# Mutating an antibody Fv against a DUF2185 domain-containing protein

The target is a DUF2185 domain-containing protein from Sphingobium terrigena: MSWIFDQAPNVACIADRSIMDGRPVLTVAHYEDDHSWAFLDGSLFDPADALVVAMSEVVDRHPDLAEVADLPSGWSATRIAKGQPWLRLKDE

The starting Fv is: VH: EVQLVESGGGLIQPGGSLRLSCAASGLTLSNRLTHWVRQAPGKGLEWVSVLSQDGVAYYADSVKGRFTISRNNSKNTLYLQMNSLRAEDTAIYYCARDFHIALGSWGQGTLVTVSS VL: DIQMTQSPSSVSASVGDRVTITCRASQGIYNFLAWYQQKPGKAPQLLIYAADTLQSGVPPRFSGSGSGTDFTLTITSLQPEDFASYYCQQVYRIVPPTFGGGTKVEIK

Co-folded model of the target and the binder:
């Protein structure tokens, strides 16, 4: 119901195909220069397996992303598995 | 401000090799998708290759097996190794990087001419 | 691969004219389309992203519209600096991110 991300629901983001198919999000990036987001399955980022989708397409499928909606731009968050703590790191 | 500067272009005979460089400032290349795009004289834009943040690479069919994209993170520089060059590879080669999920920054290009 | 069909291939126009360029995708790409401007002898520059959002510094006489498969770039009052080539690009499929064939806008 409430939207808490800095980007509007219809704004583009990058998502792994597997996440759109139901696999948990294990890596999140919030880029500093354009404030765009990437939602990834924790494997090496493979652009052939990635999609460009609206923010709402990812967040509606993965409501636990609310846990990282406050991730500052220029930061990434990773976790080992769904339900485990996020480790936040500032990008270089 | 973001700057991308290509170098390494020149005149080469068919079958030869060249390595193009794209030096970046104002961002870290390993944080975003980066691309090579080329433009033959008088023609349109043709995507050539992409390198992901994690070093996963893809190529257009026309160059696959002959070209290799890579990055040196300590120098913040993208490369395109071009082997077995053909006349149809003659083009201006641009590097470009992702911004707003588009090619938001472009270099000025470096000319590669392949002729006997 | 997603094919991008751009038309017209060229247009002759005068300063002050309205110019419309179209781009059609071979499948739905939502609004994940970019437009680029390339002046003679220069590198391309991002003009519009997300089909309708102007890049910083782009004059308001430029506008983009469309979603799905049919997209339009419009220049409402052509200026001398707008004589250039224009390219669309789909950015929905990252590999390959396909360009249209281009439209050259020339002085009549």
């Amino acid at each position: 119901m409430s939207w808490i991300f800095d980007q509007a629901p219809n704004v583009a983001c990058i998502a792994d195909r597997s996440i759109m198919d139901g696999r948990p999000v294990l890596t999140v990036a919030h880029y500093e220069d354009d404030h765009s987001w990437a939602f990834l399955d924790g494997s090496l980022f493979d652009p052939a397996d990635a999609l460009v989708v609206a923010m709402s397409e990812v967040v509606d499928r993965h409501p636990d992303l609310a846990e990282v909606a406050d991730l500052p731009s220029g930061w990434s968050a990773t976790r080992i598995a769904k339900g485990q703590p996020w480790l936040r790191l500032k990008d270089e | 401000e973001v700057q991308l500067v290509e170098s390494g272009g020149g005149l080469i005979q068919p079958g030869g090799s060249l390595r193009l460089s794209c030096a970046a400032s104002g961002l870290t290349l390993s944080n975003r998708l980066t691309h090579w795009v080329r433009q033959a004289p008088g023609k349109g834009l043709e995507w050539v290759s992409v390198l992901s943040q994690d070093g996963v690479a893809y190529y257009a069919d026309s160059v696959k097996g002959r070209f290799t994209i890579s990055r040196n993170n300590s120098k913040n520089t993208l490369y395109l190794q071009m082997n077995s060059l053909r006349a149809e590879d003659t083009a201006i080669y641009y590097c470009a990087r992702d911004f707003h999920i588009a090619l938001g920054s472009w270099g000025q290009g470096t000319l590669v001419t392949v002729s006997s | 691969d997603i094919q991008m069909t751009q038309s017209p291939s060229s247009v002759s126009a005068s300063v002050g004219d309205r110019v419309t360029i179209t781009c059609r995708a071979s499948q739905g790409i939502y609004n994940f389309l970019a437009w680029y401007q390339q002046k003679p002898g220069k590198a391309p520059q991002l003009l519009i992203y997300a089909a309708d959002t102007l890049q910083s510094g782009v004059p308001p006489r430029f506008s983009g519209s469309g979603s799905g498969t049919d997209f339009t770039l419009t220049i409402t009052s052509l200026q001398p600096e707008d004589f250039a080539s224009y390219y669309c690009q789909q950015v929905y499929r990252i590999v390959p991110p396909t360009f249209g064939g281009g439209t050259k806008v020339e002085i009549k």

The site combines an acidic loop (target D33 and D34, near Y31), a hydrophobic patch on strands (A12, C13, I14, V52) and a loop running from S43 to A48. Antibody residues are labelled VH or VL and numbered sequentially along each chain. All structures and outcomes here are computed rather than measured, so real binding may differ. Each mutant is compared with the reference, the best design so far.

1. VH Y58S/I101Q is combined with VL Y92L. VH Y58 hydrogen-bonds to target D46, VH I101 sits on the hydrophobic patch, and VL Y92 grazes target V52. The mutant ranks far lower and cannot be placed reliably on the target. A polar glutamine on that patch is one possible cause.

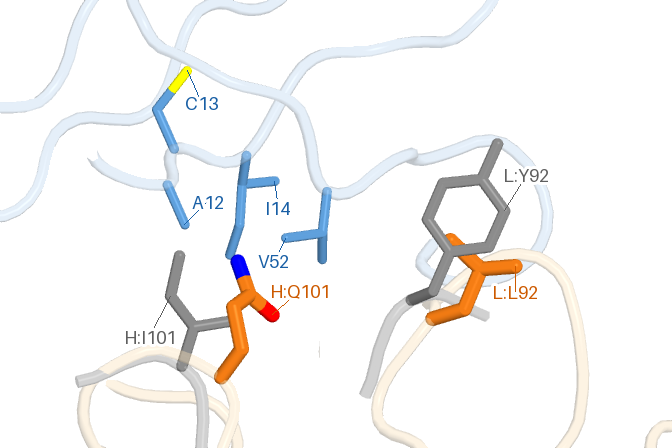
VH I101Q and VL Y92L are overlaid on the reference pose near target A12, C13, I14 and V52, with old side chains gray, new ones orange and target residues blue. In every panel, a dashed line is a polar contact in that particular model; the text counts only contacts that most of the models share.

2. VH R32F/D54N accompanies VL F32Y. VH R32 forms salt bridges with target D33 and D34, VH D54 hydrogen-bonds to the target F45 backbone, and VL F32 covers target A12, V52 and V53. Predicted binding is greatly reduced. The pose is uncertain, perhaps because the acidic loop loses a positive partner.

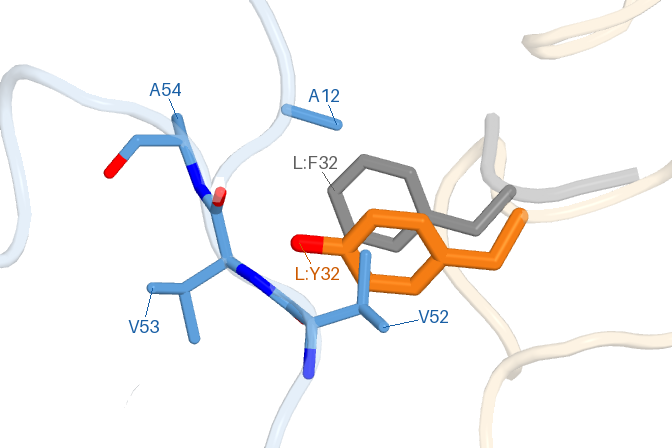
VL F32Y is overlaid on the reference pose beside target A12, V52, V53 and A54.

3. VH Y58K/F99Y replaces the tyrosine lying on target D46, P47 and A48 and a phenylalanine against the acidic loop. It ranks higher and becomes the reference. VH K58 forms a salt bridge with target D46, while VH Y99 keeps the old ring's contacts. Either mutation could be responsible.

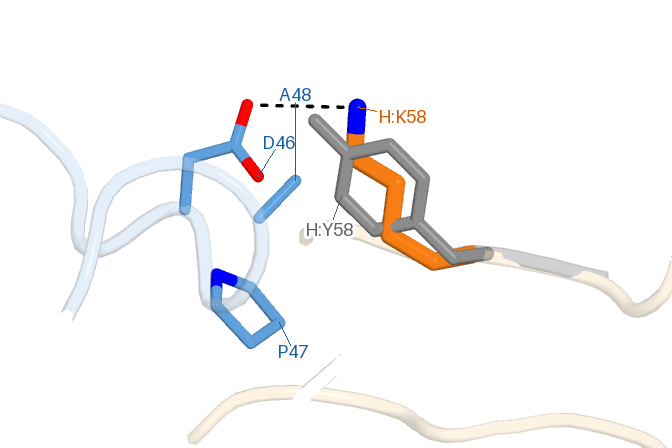
VH Y58K is shown with target D46, P47 and A48.

4. VH K58S changes the lysine paired with target D46. The mutant comes out ahead in the prediction and is carried forward. Serine only brushes target D46 and A48, so contacts do not explain the gain, but the salt bridge appears dispensable.

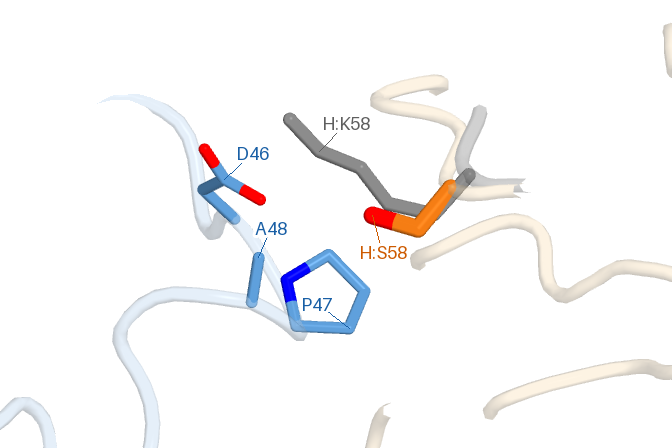
VH K58S is shown with target D46, P47 and A48.

5. In VH N31T/H100R, the original asparagine hydrogen-bonds to the target E92 backbone, and the histidine lies against target D34, bonding to it through its own backbone. The pair ranks lower. Arginine keeps the histidine's contacts, while threonine loses the asparagine's bond, which may contribute.

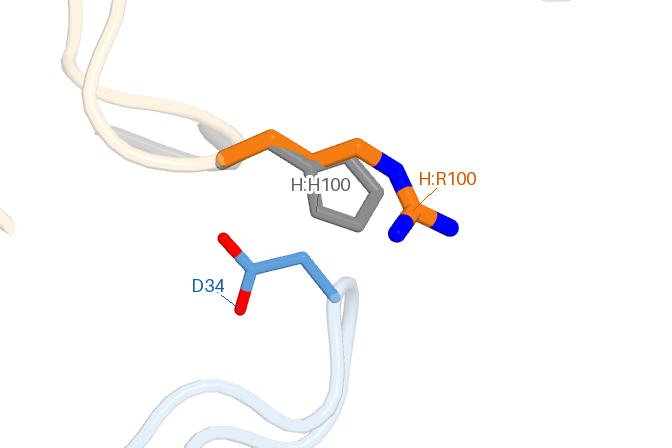
VH H100R is shown with target D34.

6. VH H100R alone replaces that histidine beside target D34. It is expected to hurt. Arginine adds a hydrogen bond to the target D34 backbone and offers a complementary charge, so the contacts give no clear reason for the drop.

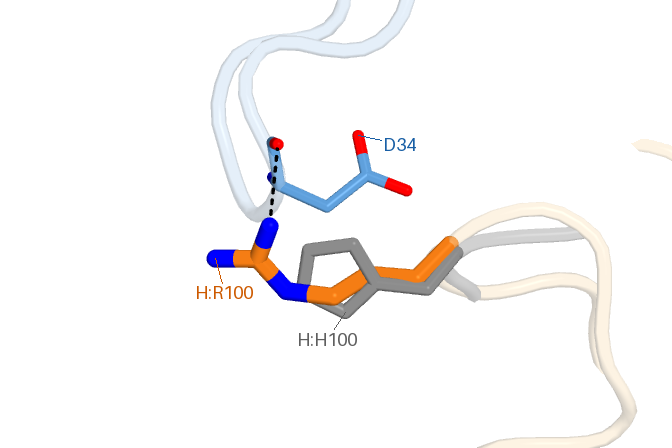
The single mutation VH H100R appears beside target D34.

7. VH Q53L replaces a glutamine that hydrogen-bonds to target Y31 and rests on target F45. Predicted binding is reduced. Leucine keeps the packing but cannot make the bond, suggesting that the polar amide matters.

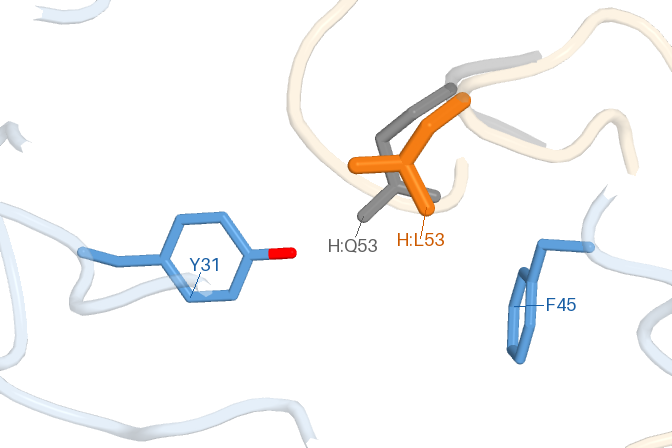
VH Q53L is shown with target Y31 and F45.

8. VH S58N/H100R/I101M changes the serine near target D46, the histidine on target D34 and the isoleucine on target A12, C13 and V52. It ranks better and becomes the reference. VH N58 makes only light contact, VH R100 hydrogen-bonds to target Q7 as well as D34, and VH M101 also reaches target I14. Flexible methionine may fit the patch better. Since VH H100R alone ranks lower, any benefit from it probably depends on the accompanying mutations.

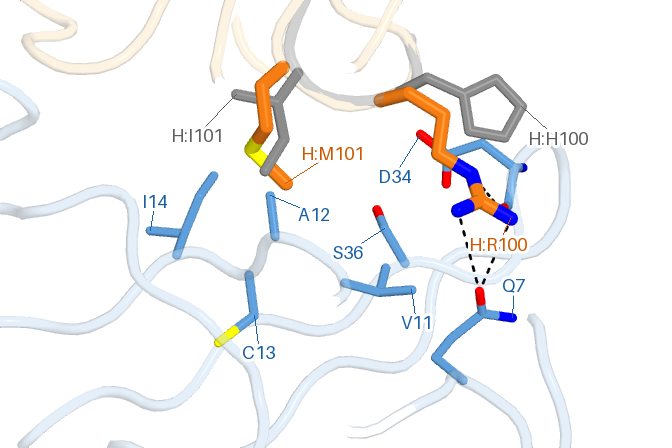
VH H100R/I101M is shown with target residues including Q7, A12, C13, I14 and D34.

9. VH R32H/L33F/D54N alters the arginine paired with the acidic loop, a leucine on target F45 and P47, and the aspartate bonded to the target F45 backbone. The mutant falls far behind in the prediction, with no dependable pose. Lost charge or added bulk could be responsible.

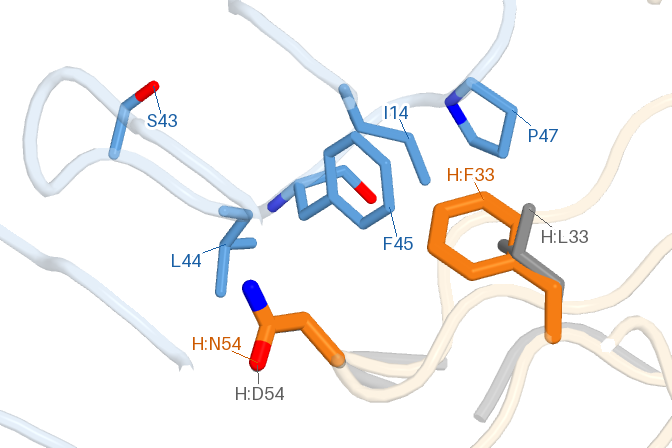
VH L33F/D54N is overlaid on the reference pose near target L44, F45 and P47.

10. VH D54K reverses the charge of a residue that leans on target L44 and bonds to the target F45 backbone. It ranks worse. Lysine loses both contacts and merely skims target S43, probably because it is long and cannot accept a hydrogen bond.

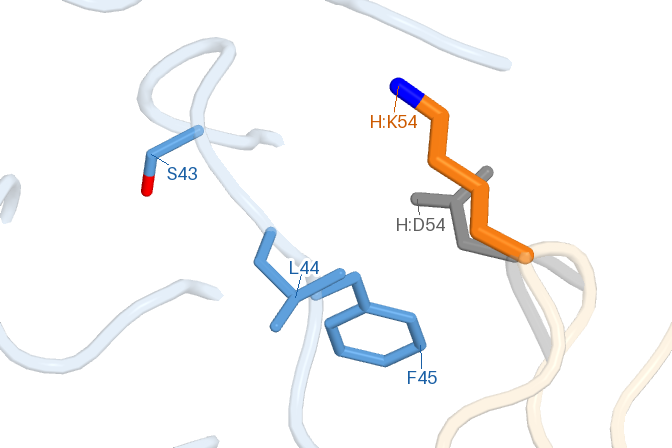
VH D54K is shown with target S43, L44 and F45.

11. VH T28S removes a methyl group from a residue in glancing contact with target E92. Predicted binding is essentially unchanged, and the reference stays. Serine makes the same faint contact, consistent with a peripheral position.

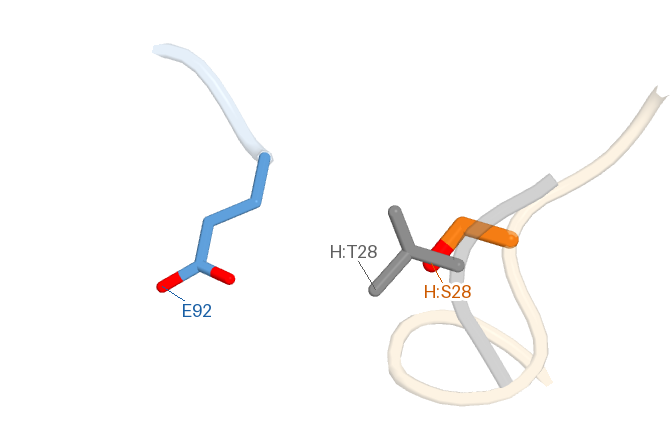
VH T28S is shown with target E92.

12. VH Y99P replaces the ring lying against target D33 and D34. This mutation is expected to hurt. Proline hardly reaches either aspartate, and VH R100 loses its bond to target Q7, suggesting a shift in CDR-H3 as well as lost packing.

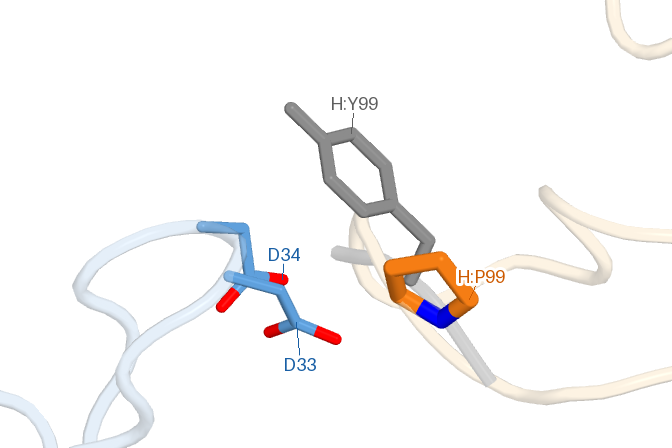
VH Y99P is shown with target D33 and D34.

13. VH N58S/R100H/M101P changes the asparagine near target D46, the arginine bonded to target Q7 and D34, and the methionine on the hydrophobic patch. It ranks much lower. Serine stays peripheral, histidine lacks the bond to target Q7, and proline misses target C13 and I14. Poorer coverage of the patch is a likely contributor.

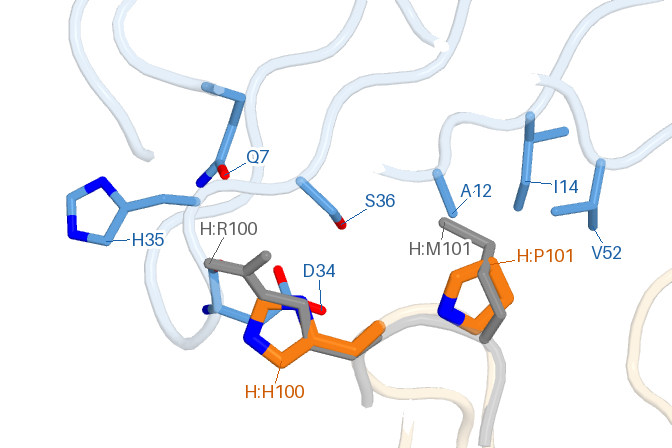
VH R100H/M101P is shown with target residues including Q7, A12, I14, D34 and V52.

14. VH L33F/V56S/M101F replaces the leucine on target F45 and P47, a valine on target F45 and D46, and the methionine on the patch. Predicted binding is sharply reduced. The Fv adopts a different pose, with both new rings against target F45 and serine just reaching target L44. The rings may be too bulky for the earlier arrangement.

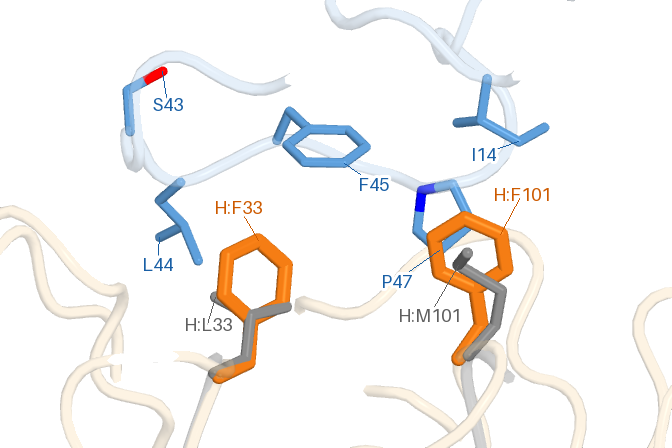
VH L33F/M101F is shown near target I14, L44, F45 and P47, with the reference overlaid on the mutant's pose.

15. VH N58D/R97K changes the asparagine near target D46 and an arginine that forms a salt bridge with target D33. The pair ranks far worse. Neither new residue holds a steady contact, and VH L33 and VL I94 lose target P47. Lysine may lack arginine's reach, and aspartate may repel target D46.

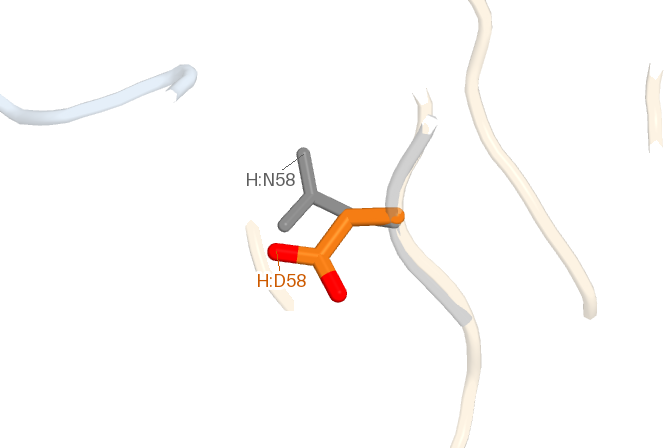
VH N58D is shown with the reference overlaid on the mutant's pose and no target residue near enough to draw.

16. VH N58Y/R100K/M101I revisits the residues facing target D46, target Q7 and D34, and the patch, respectively. It comes out far behind in the prediction. Tyrosine regains its original contacts, but lysine loses the bonds to target Q7 and the D34 backbone, and isoleucine misses target C13. Those losses may outweigh anything the tyrosine adds.

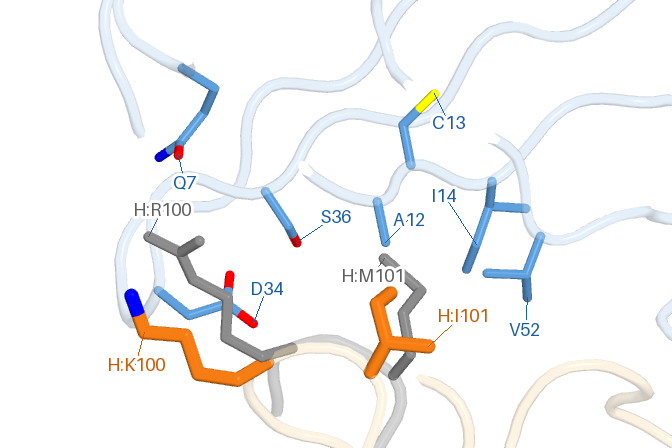
VH R100K/M101I is shown with target residues including Q7, C13, I14, D34 and V52.

17. VH N31D/D54S/Y99F alters an asparagine now only grazing target Y31, D91 and E92, the aspartate bonded to target F45, and the tyrosine on the acidic loop. The mutant ranks lower. Contacts change too little to explain this, although VH D31 brings a negative charge near target E92.

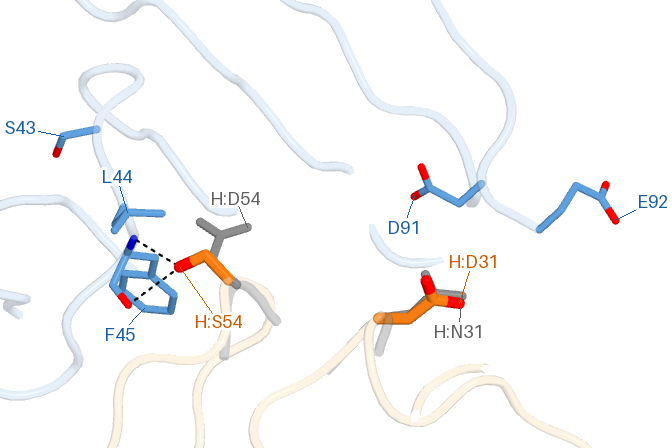
VH N31D/D54S is shown with target S43, L44, F45, D91 and E92.

The best design is mutant 8, which carries VH Y58N/F99Y/H100R/I101M relative to the start. It ranks far higher than the starting Fv, and its interface is predicted with confidence.

Its sequence is: VH: EVQLVESGGGLIQPGGSLRLSCAASGLTLSNRLTHWVRQAPGKGLEWVSVLSQDGVANYADSVKGRFTISRNNSKNTLYLQMNSLRAEDTAIYYCARDYRMALGSWGQGTLVTVSS VL: DIQMTQSPSSVSASVGDRVTITCRASQGIYNFLAWYQQKPGKAPQLLIYAADTLQSGVPPRFSGSGSGTDFTLTITSLQPEDFASYYCQQVYRIVPPTFGGGTKVEIK

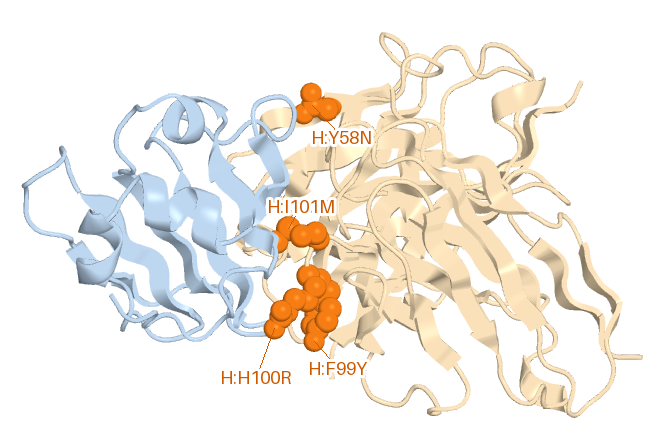
The final complex is shown with the target pale blue, the Fv pale orange and side chains that differ from the start as orange spheres.

At the target's acidic loop, the predictions favor arginines at VH 32 and 97 for salt bridges and an aromatic ring at VH 99 for packing. Arginine at VH 100 can link target D34 and Q7, but is favored only alongside VH N58 and M101. The hydrophobic patch appears to suit a flexible, nonpolar side chain at VH 101, supported by VL F32 and I94.

Around target F45 and P47, the favored design supplies aliphatic packing from VH L33, V50 and V56 and VL V95. Short polar residues, VH S52 and D54, bond to the target backbone, while VH Q53 bonds to target Y31. VH 58 needs little contact, and a small, neutral polar residue serves.

The predictions argue against leucine at VH 53, lysine at VH 54 and proline at VH 99. With less certainty, because the mutations come in groups, they also discourage replacing VH R32 or R97, enlarging VH L33, adding acids at VH 31 or 58, and putting glutamine, proline or phenylalanine at VH 101.